Interviewer: The target is cell division protein ZapA from the FCB group: MTGSAQQADVEIFGKTYTLVSDRSSDYAREVAEEVTQRMERIAAEKNLADTTKIAMMVAMEIADELMRTRQAGQDRLDATETAGERLKTTIREADG

The starting antibody Fv, numbered sequentially along its heavy chain (HC) and light chain (LC), is: VH: QITLKESGPTLVKPTQTLTLTCTFSGFSLSTSGISASWIRQPPGKALEWLASITSRDTKFNNPSLKSRLTVTKDTSKNQVVLTMTNMDPVDTATYYCARVLLYDDGELIFDIWGQGTLVTVSS VL: DIQMTQSPSSLSTSVGDRVTITCRASQDIDDKLAWYQQKPGKAPKLLIYAADNLESGVASRFSGSGSGTDFTFTISSLQPEDVATYFCQQYLLVNRTFGQGTKLEIK

The two are predicted to dock like this:
């Protein structure tokens, strides 16, 4: 059996939430702090006091970073595979 | 019971620097979700927001006043301080401090104001 | 900046009358509008937030409506203690701006 779910109180942009996950409470608070810092930066940059709009902009920013990170990882995998295929082709031609 | 009290000079000469202090009672400025703001009201005119500072020390200034404004806080004294440089007679106004509270539904509202202090700028 | 325009600038009416004050924003502010009452020599008192939400402890004769750019504040039956100046305020932006106010008097 997997361990029981962890319960953590975190603060995001001045509001407290109770989260349940299999991650540590310290990790949950670290993630909440990252979201809060992004919200504060967006509020200042966009001169916004609408917390819903601020949260949506942060969500878009994080999603964009995630998608770019996934693409960068795939590009490294593709480059490794291409290099491997070139090596195999070179070995076959030399083997002749 | 939460109260805010403005204190500082009531008369300032043109070109001088105004320093006003807002003292919070019954609540801590370090509490998350709280911002302190300064607002002024010239006699017979509309209220004008000046500056805000959050519990995390993020600062916002009214761009129409540019670098004339500095807002700081001293959490050990539960105080917020406004400094406004190069005062002019047009800056004569009642100066208020106010709390911005994050309501449960996400609204950021001026929920509690101080009584205000009249600052006259005159030769 | 978002400019807030109130109408009328002053209003004189009788106890028991219905009072209507309007506020127009220079751009769409969704429902991010508050109404304040300011009695002579006193700090503003919050009455309504999010255009139509009555603040705790505020009399039910006060109400608000609207969204976008056009907002209305109503006192259903004017009472003597309602003599004050009333301001709208947008809070979509950190740079909050206020209407010029409506001075309400009793005939």

Designer: All structures and binding effects here are computed, and none has been tested experimentally.

Interviewer: What does LC Leu93→Tyr do in CDR-L3?

Designer: Predicted affinity is higher, so this variant becomes the template for further swaps. Leucine rests against ZapA's loop residue Asn47, while tyrosine also reaches its Leu48, and the broader ring probably buries more surface. LC Leu92 gains a backbone hydrogen bond with target Asp50, and HC Phe60 a contact with target Ala43.

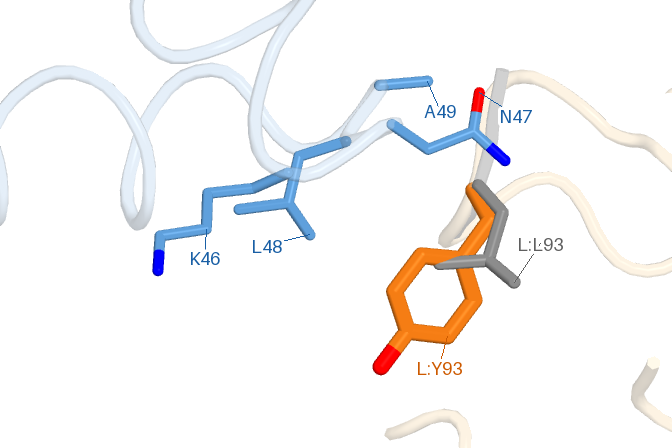
LC Leu93→Tyr is shown with the old side chain gray, the new one orange, and target residues including Asn47 and Leu48 blue. In every panel, a dashed line is a polar contact in that particular model; the text counts only contacts that most of the models share.

Interviewer: And LC Tyr93→Ala?

Designer: Computed binding goes down sharply, and the model has no reliable placement for the antibody. A methyl group is presumably too small to cover target Asn47 and Leu48 as the ring does.

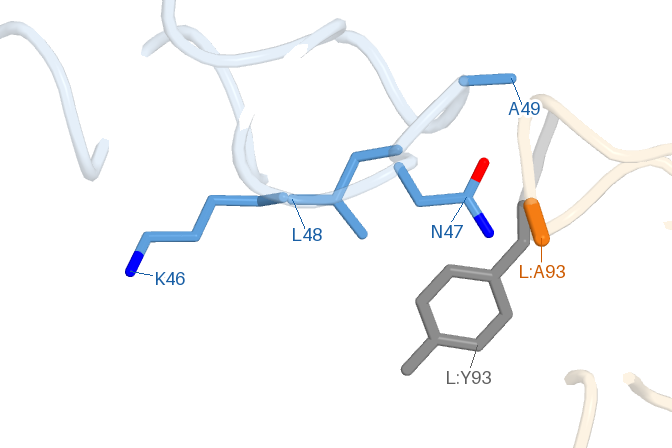
LC Tyr93→Ala appears beside target Asn47 and Leu48.

Interviewer: What about HC Thr58→Pro + HC Phe60→Tyr + LC Leu92→Ile?

Designer: That variant is predicted to bind far worse, with no dependable complex. In the template's CDR-H2, Thr58 hydrogen-bonds to target Glu40 and Phe60 lies against target Ala43 and Ala44, while LC Leu92 pairs backbones with target Ala49 and Asp50. Proline or beta-branched isoleucine could distort these loops, but no swap can be singled out.

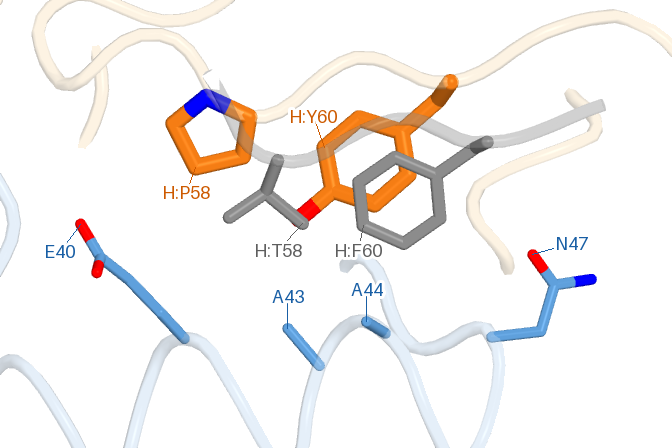
HC Thr58→Pro + HC Phe60→Tyr are drawn with target Glu40, Ala43 and Ala44.

Interviewer: How does HC Ser55→His fare in CDR-H2?

Designer: The predicted effect is neutral, so the template stays. Serine makes no consistent contact, and histidine only grazes Glu11 on a target strand, apparently too lightly to matter.

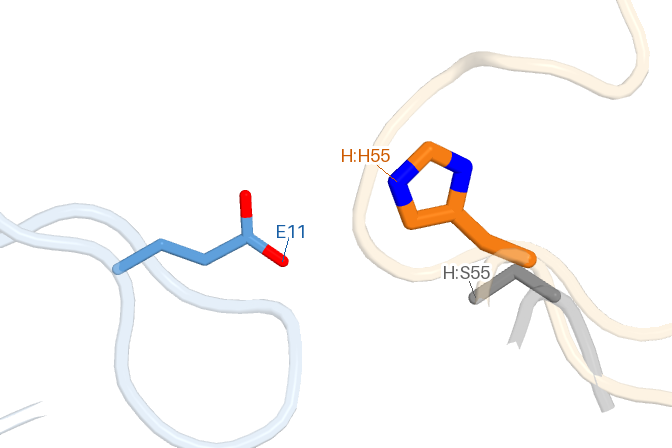
HC Ser55→His is shown near target Glu11.

Interviewer: What happens with LC Tyr93→Asn?

Designer: Predicted affinity is much lower, and the binding arrangement becomes uncertain. Asparagine is polar but lacks the broad face that tyrosine lays over target Asn47 and Leu48, which suggests that packing is what counts here.

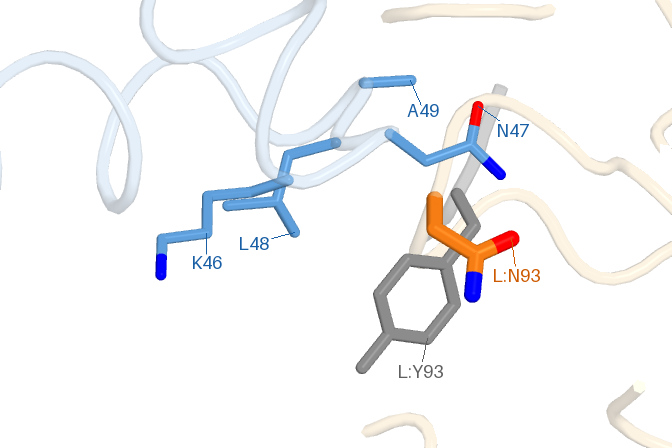
LC Tyr93→Asn is overlaid on the template's pose beside target Asn47 and Leu48.

Interviewer: And HC Leu102→Asn, in CDR-H3?

Designer: It is expected to be a weaker binder. Leucine covers target Gly14 and Lys15. Asparagine keeps the lysine contact and hydrogen-bonds to the backbone of target Phe13, but leaves the glycine, and HC Phe60 loses target Ala43. The new bond may not repay the cost of stripping water from an amide.

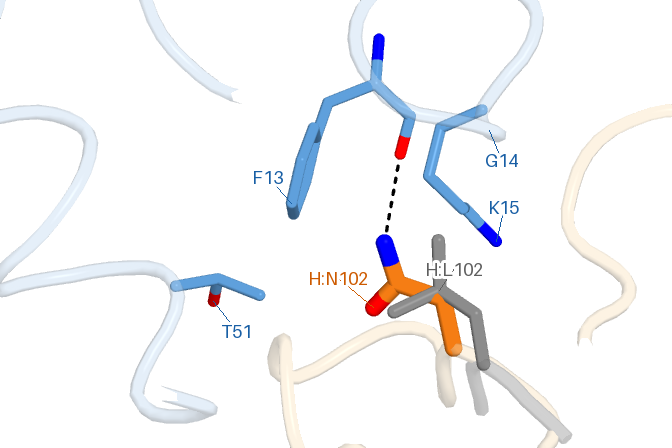
HC Leu102→Asn appears with target Phe13, Gly14 and Lys15.

Interviewer: What does LC Leu92→Phe do?

Designer: Computed binding goes down. The ring adds contact with target Leu48 and still meets Asp50 and Lys53, but of the backbone bonds to target Ala49 and Asp50, only the former survives. LC Asp30 also loses its salt bridge to target Lys53, and LC Tyr93 its contact with target Asn47. The extra bulk seems to displace its neighbors.

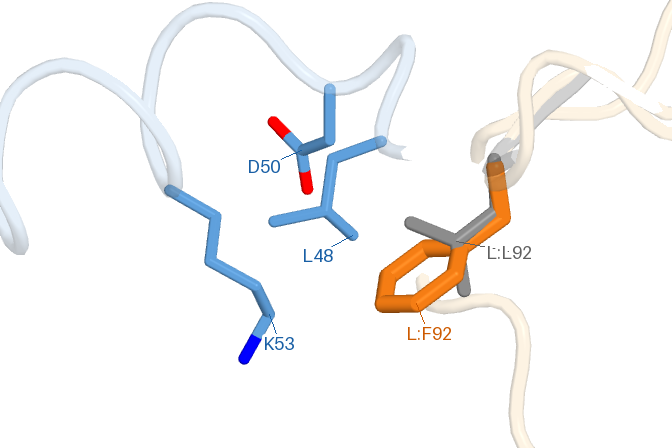
LC Leu92→Phe is drawn with target Leu48, Asp50 and Lys53.

Interviewer: How about HC Arg56→His, in CDR-H2?

Designer: The predicted effect is negative. Arginine lies along a target helix, touching its Thr36 and forming salt bridges with its Glu33 and Glu40. Histidine touches and hydrogen-bonds to Glu40 alone. Being shorter and mostly uncharged, it probably suits this acidic patch less well.

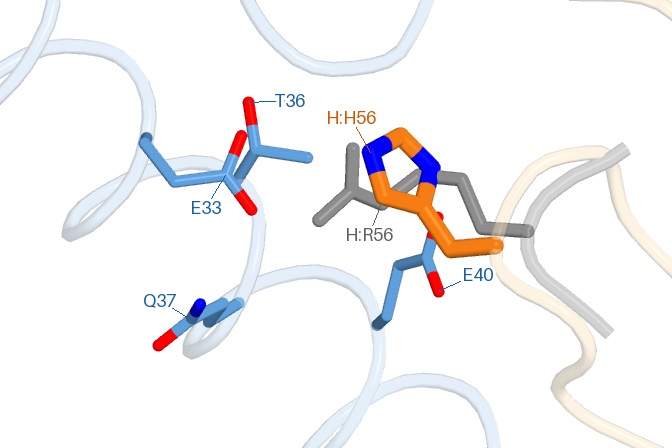
HC Arg56→His is shown with target Glu33, Thr36 and Glu40.

Interviewer: And HC Arg56→His + HC Phe60→Tyr + LC Asp52→Ser?

Designer: Predicted affinity is far lower. Histidine hydrogen-bonds to target Glu33 and Glu40 in place of the salt bridges. Tyrosine bonds to the Glu40 backbone and keeps target Ala44 but loses Ala43. LC position 52 has no stable contact either way, and LC Leu92 leaves target Lys53. Losing arginine likely contributes, though the further drop cannot be assigned to one swap.

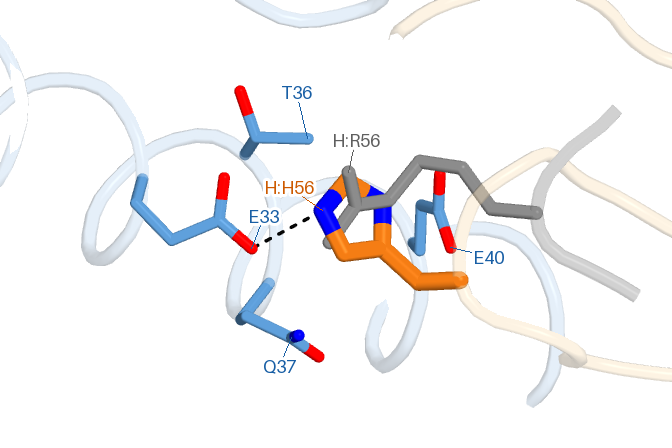
This variant's HC Arg56→His appears beside target Glu33 and Glu40.

Interviewer: What comes of LC Tyr91→His, in CDR-L3?

Designer: It is predicted to bind better and becomes the template. The contacts don't explain why: both residues merely brush target Ala49, while HC Phe60 loses target Ala43 and LC Leu92 loses its backbone bond with target Asp50.

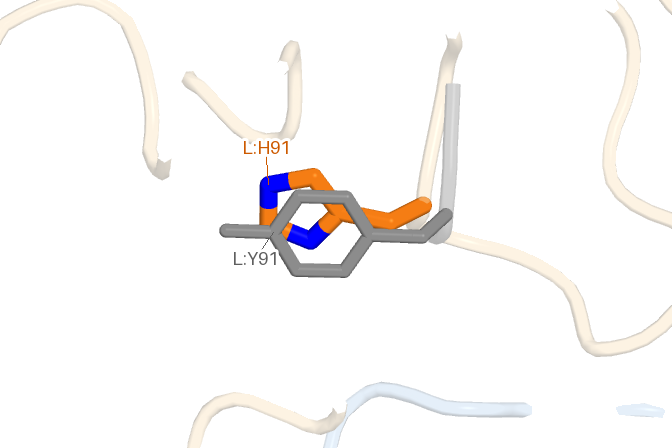
LC Tyr91→His is shown with no target residue close enough to draw.

Interviewer: What about HC Tyr103→Leu + LC Val94→Glu + LC Arg96→Met?

Designer: The predicted effect is strongly negative, leaving no trustworthy pose. In the template, HC Tyr103 only skims target Lys15, and LC Arg96 target Ala49. LC Val94 pairs backbones with target Asn47 and nestles against it and Ala49. A charge there could be costly, but the swaps aren't separated.

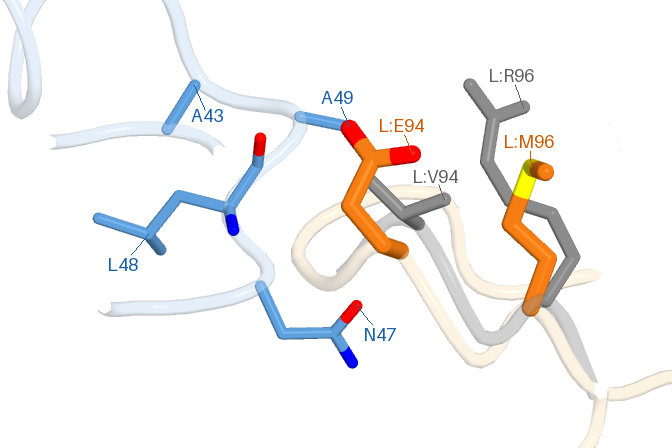
LC Val94→Glu + LC Arg96→Met are overlaid on the template's pose near target Asn47 and Ala49.

Interviewer: And LC Asn95→Val?

Designer: Computed binding is essentially unchanged, so the swap isn't kept. Asparagine hardly meets target Asn47, whereas valine sits against it and bonds to it through the backbone. LC Val94 gains a hydrogen bond to that residue too but loses target Ala49, so the changes may cancel.

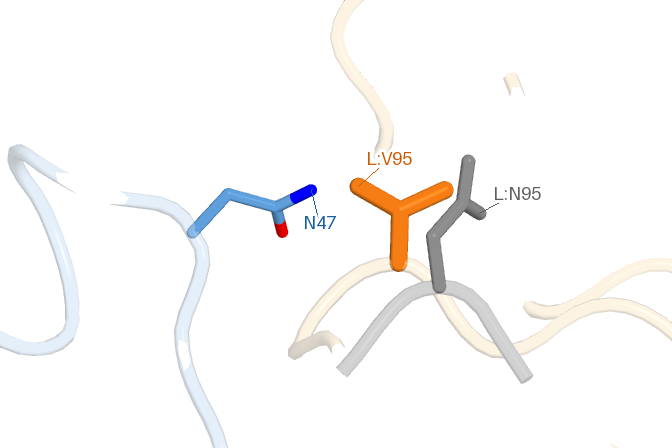
LC Asn95→Val is drawn beside target Asn47.

Interviewer: What does HC Gly106→Ser do in CDR-H3?

Designer: The variant is expected to be a much weaker binder, and its placement is unresolved. Glycine's backbone hydrogen-bonds to target Thr51. That approach may leave no room for a side chain, or need backbone angles that favor glycine.

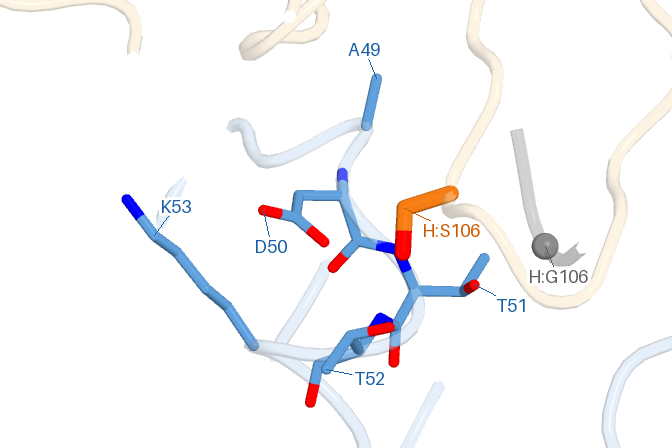
HC Gly106→Ser is superimposed on the template's pose near target Asp50, Thr51 and Thr52.

Interviewer: How does HC Ser55→His + HC Thr58→Lys + LC Asn95→Val fare?

Designer: Computed binding goes up, making this the template. None of the old residues has a firm contact in the preceding template. Now HC His55 touches and hydrogen-bonds to target Glu11, HC Lys58 leans on target Glu40, and LC Val95 packs against target Asn47 with a backbone hydrogen bond. HC Gly33 gains a backbone bond with target Gly14, and LC Val94 again trades target Ala49 for another bond to Asn47. Lysine plausibly suits the acidic helix, and the other swaps are neutral individually, but the gain could come from lysine or from the combination.

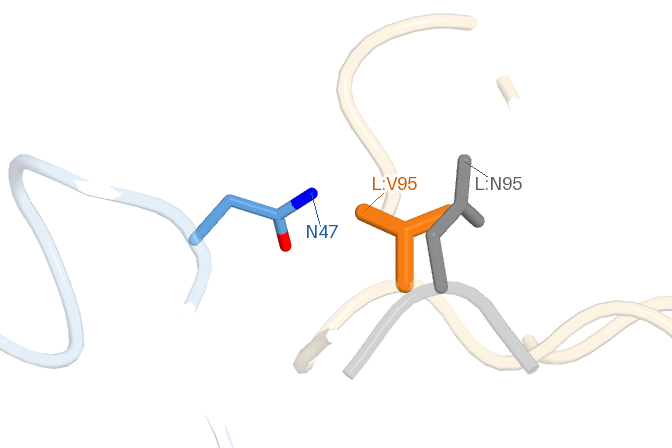
This variant's LC Asn95→Val appears with target Asn47.

Interviewer: And HC Arg56→His + HC Phe60→Tyr + LC Val95→Thr?

Designer: Predicted affinity is lower. Histidine offers a hydrogen bond to target Glu40 instead of the salt bridges, and HC Lys58 loses that glutamate. Tyrosine keeps target Ala44, and threonine exchanges packing for an added hydrogen bond at target Asn47. LC Val94 regains target Ala49 but drops its extra Asn47 bond. The result fits the earlier cost of replacing arginine, though the other swaps may contribute.

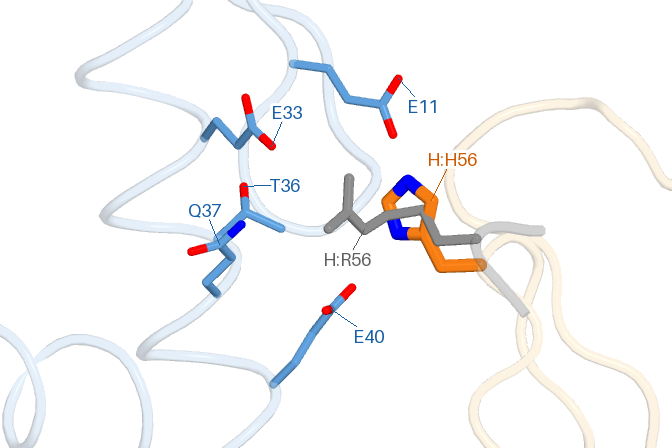
HC Arg56→His is drawn with target Glu33, Thr36 and Glu40.

Interviewer: What happens with LC Tyr93→Pro?

Designer: It is predicted to bind far worse, and no convincing complex emerges. Proline removes the ring covering target Asn47 and Leu48, and may also bend a stretch whose neighbors, LC Leu92 and Val94, pair with the target backbone.

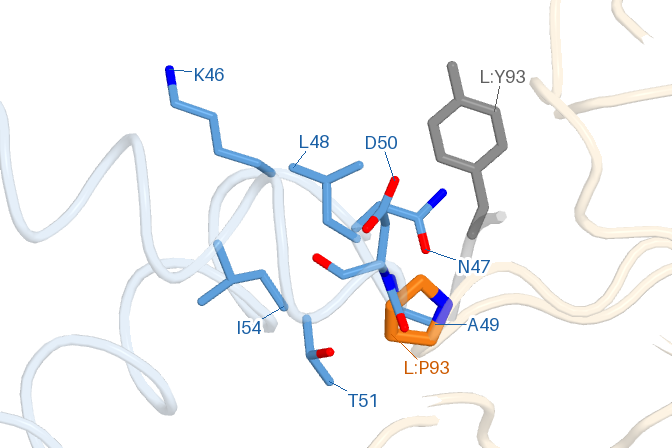
LC Tyr93→Pro is overlaid on the template's pose beside target Asn47, Leu48 and Ala49.

Interviewer: What about HC Arg56→Ala + LC Leu92→Phe + LC Val94→Asn?

Designer: Computed binding goes down steeply, with no reliable structure to inspect. Alanine cannot bridge target Glu33 and Glu40, phenylalanine at LC 92 is unfavorable alone, and asparagine puts a polar group where valine meets target Asn47 and Leu48. Each could play a part.

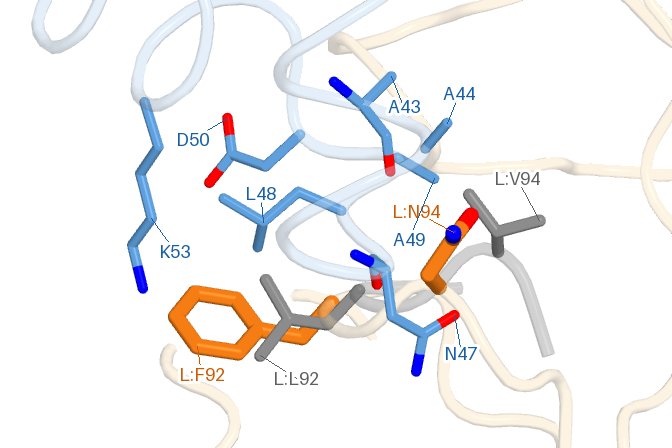
LC Leu92→Phe + LC Val94→Asn are superimposed on the template's pose near target Asn47, Leu48 and Asp50.

Interviewer: Which design comes out best overall?

Designer: The one carrying HC Ser55→His + HC Thr58→Lys + LC Tyr91→His + LC Leu93→Tyr + LC Asn95→Val. It is predicted to bind far better than the start, with a confidently modeled interface. Its sequence is: VH: QITLKESGPTLVKPTQTLTLTCTFSGFSLSTSGISASWIRQPPGKALEWLASITHRDKKFNNPSLKSRLTVTKDTSKNQVVLTMTNMDPVDTATYYCARVLLYDDGELIFDIWGQGTLVTVSS VL: DIQMTQSPSSLSTSVGDRVTITCRASQDIDDKLAWYQQKPGKAPKLLIYAADNLESGVASRFSGSGSGTDFTFTISSLQPEDVATYFCQQHLYVVRTFGQGTKLEIK

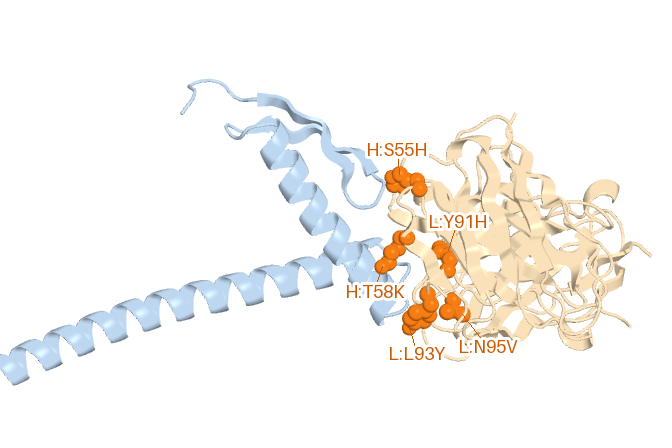
The whole final complex shows ZapA in pale blue and the antibody in pale orange, with side chains that differ from the start as orange spheres.

Interviewer: So what does ZapA want from a binder?

Designer: The predictions favor a CDR-L3 that pairs backbones with the target loop from Asn47 to Asp50, with leucine at LC 92, a broad tyrosine ring at 93 and valine at 94, though that valine is only varied in combinations. Histidine is preferred to tyrosine at LC 91 for unclear reasons.

Against the acidic helix, they favor the long, positive HC Arg56. Target Gly14 and Lys15 suit the nonpolar HC Leu102, and target Thr51 suits the tiny HC Gly106. HC His55, HC Lys58 and LC Val95 are favored as a set, meeting target Glu11, Glu40 and Asn47 respectively.

They argue against alanine, asparagine or proline at LC 93, phenylalanine at LC 92, serine at HC 106, and giving up salt bridges at HC 56 or nonpolar packing at HC 102 for a hydrogen bond.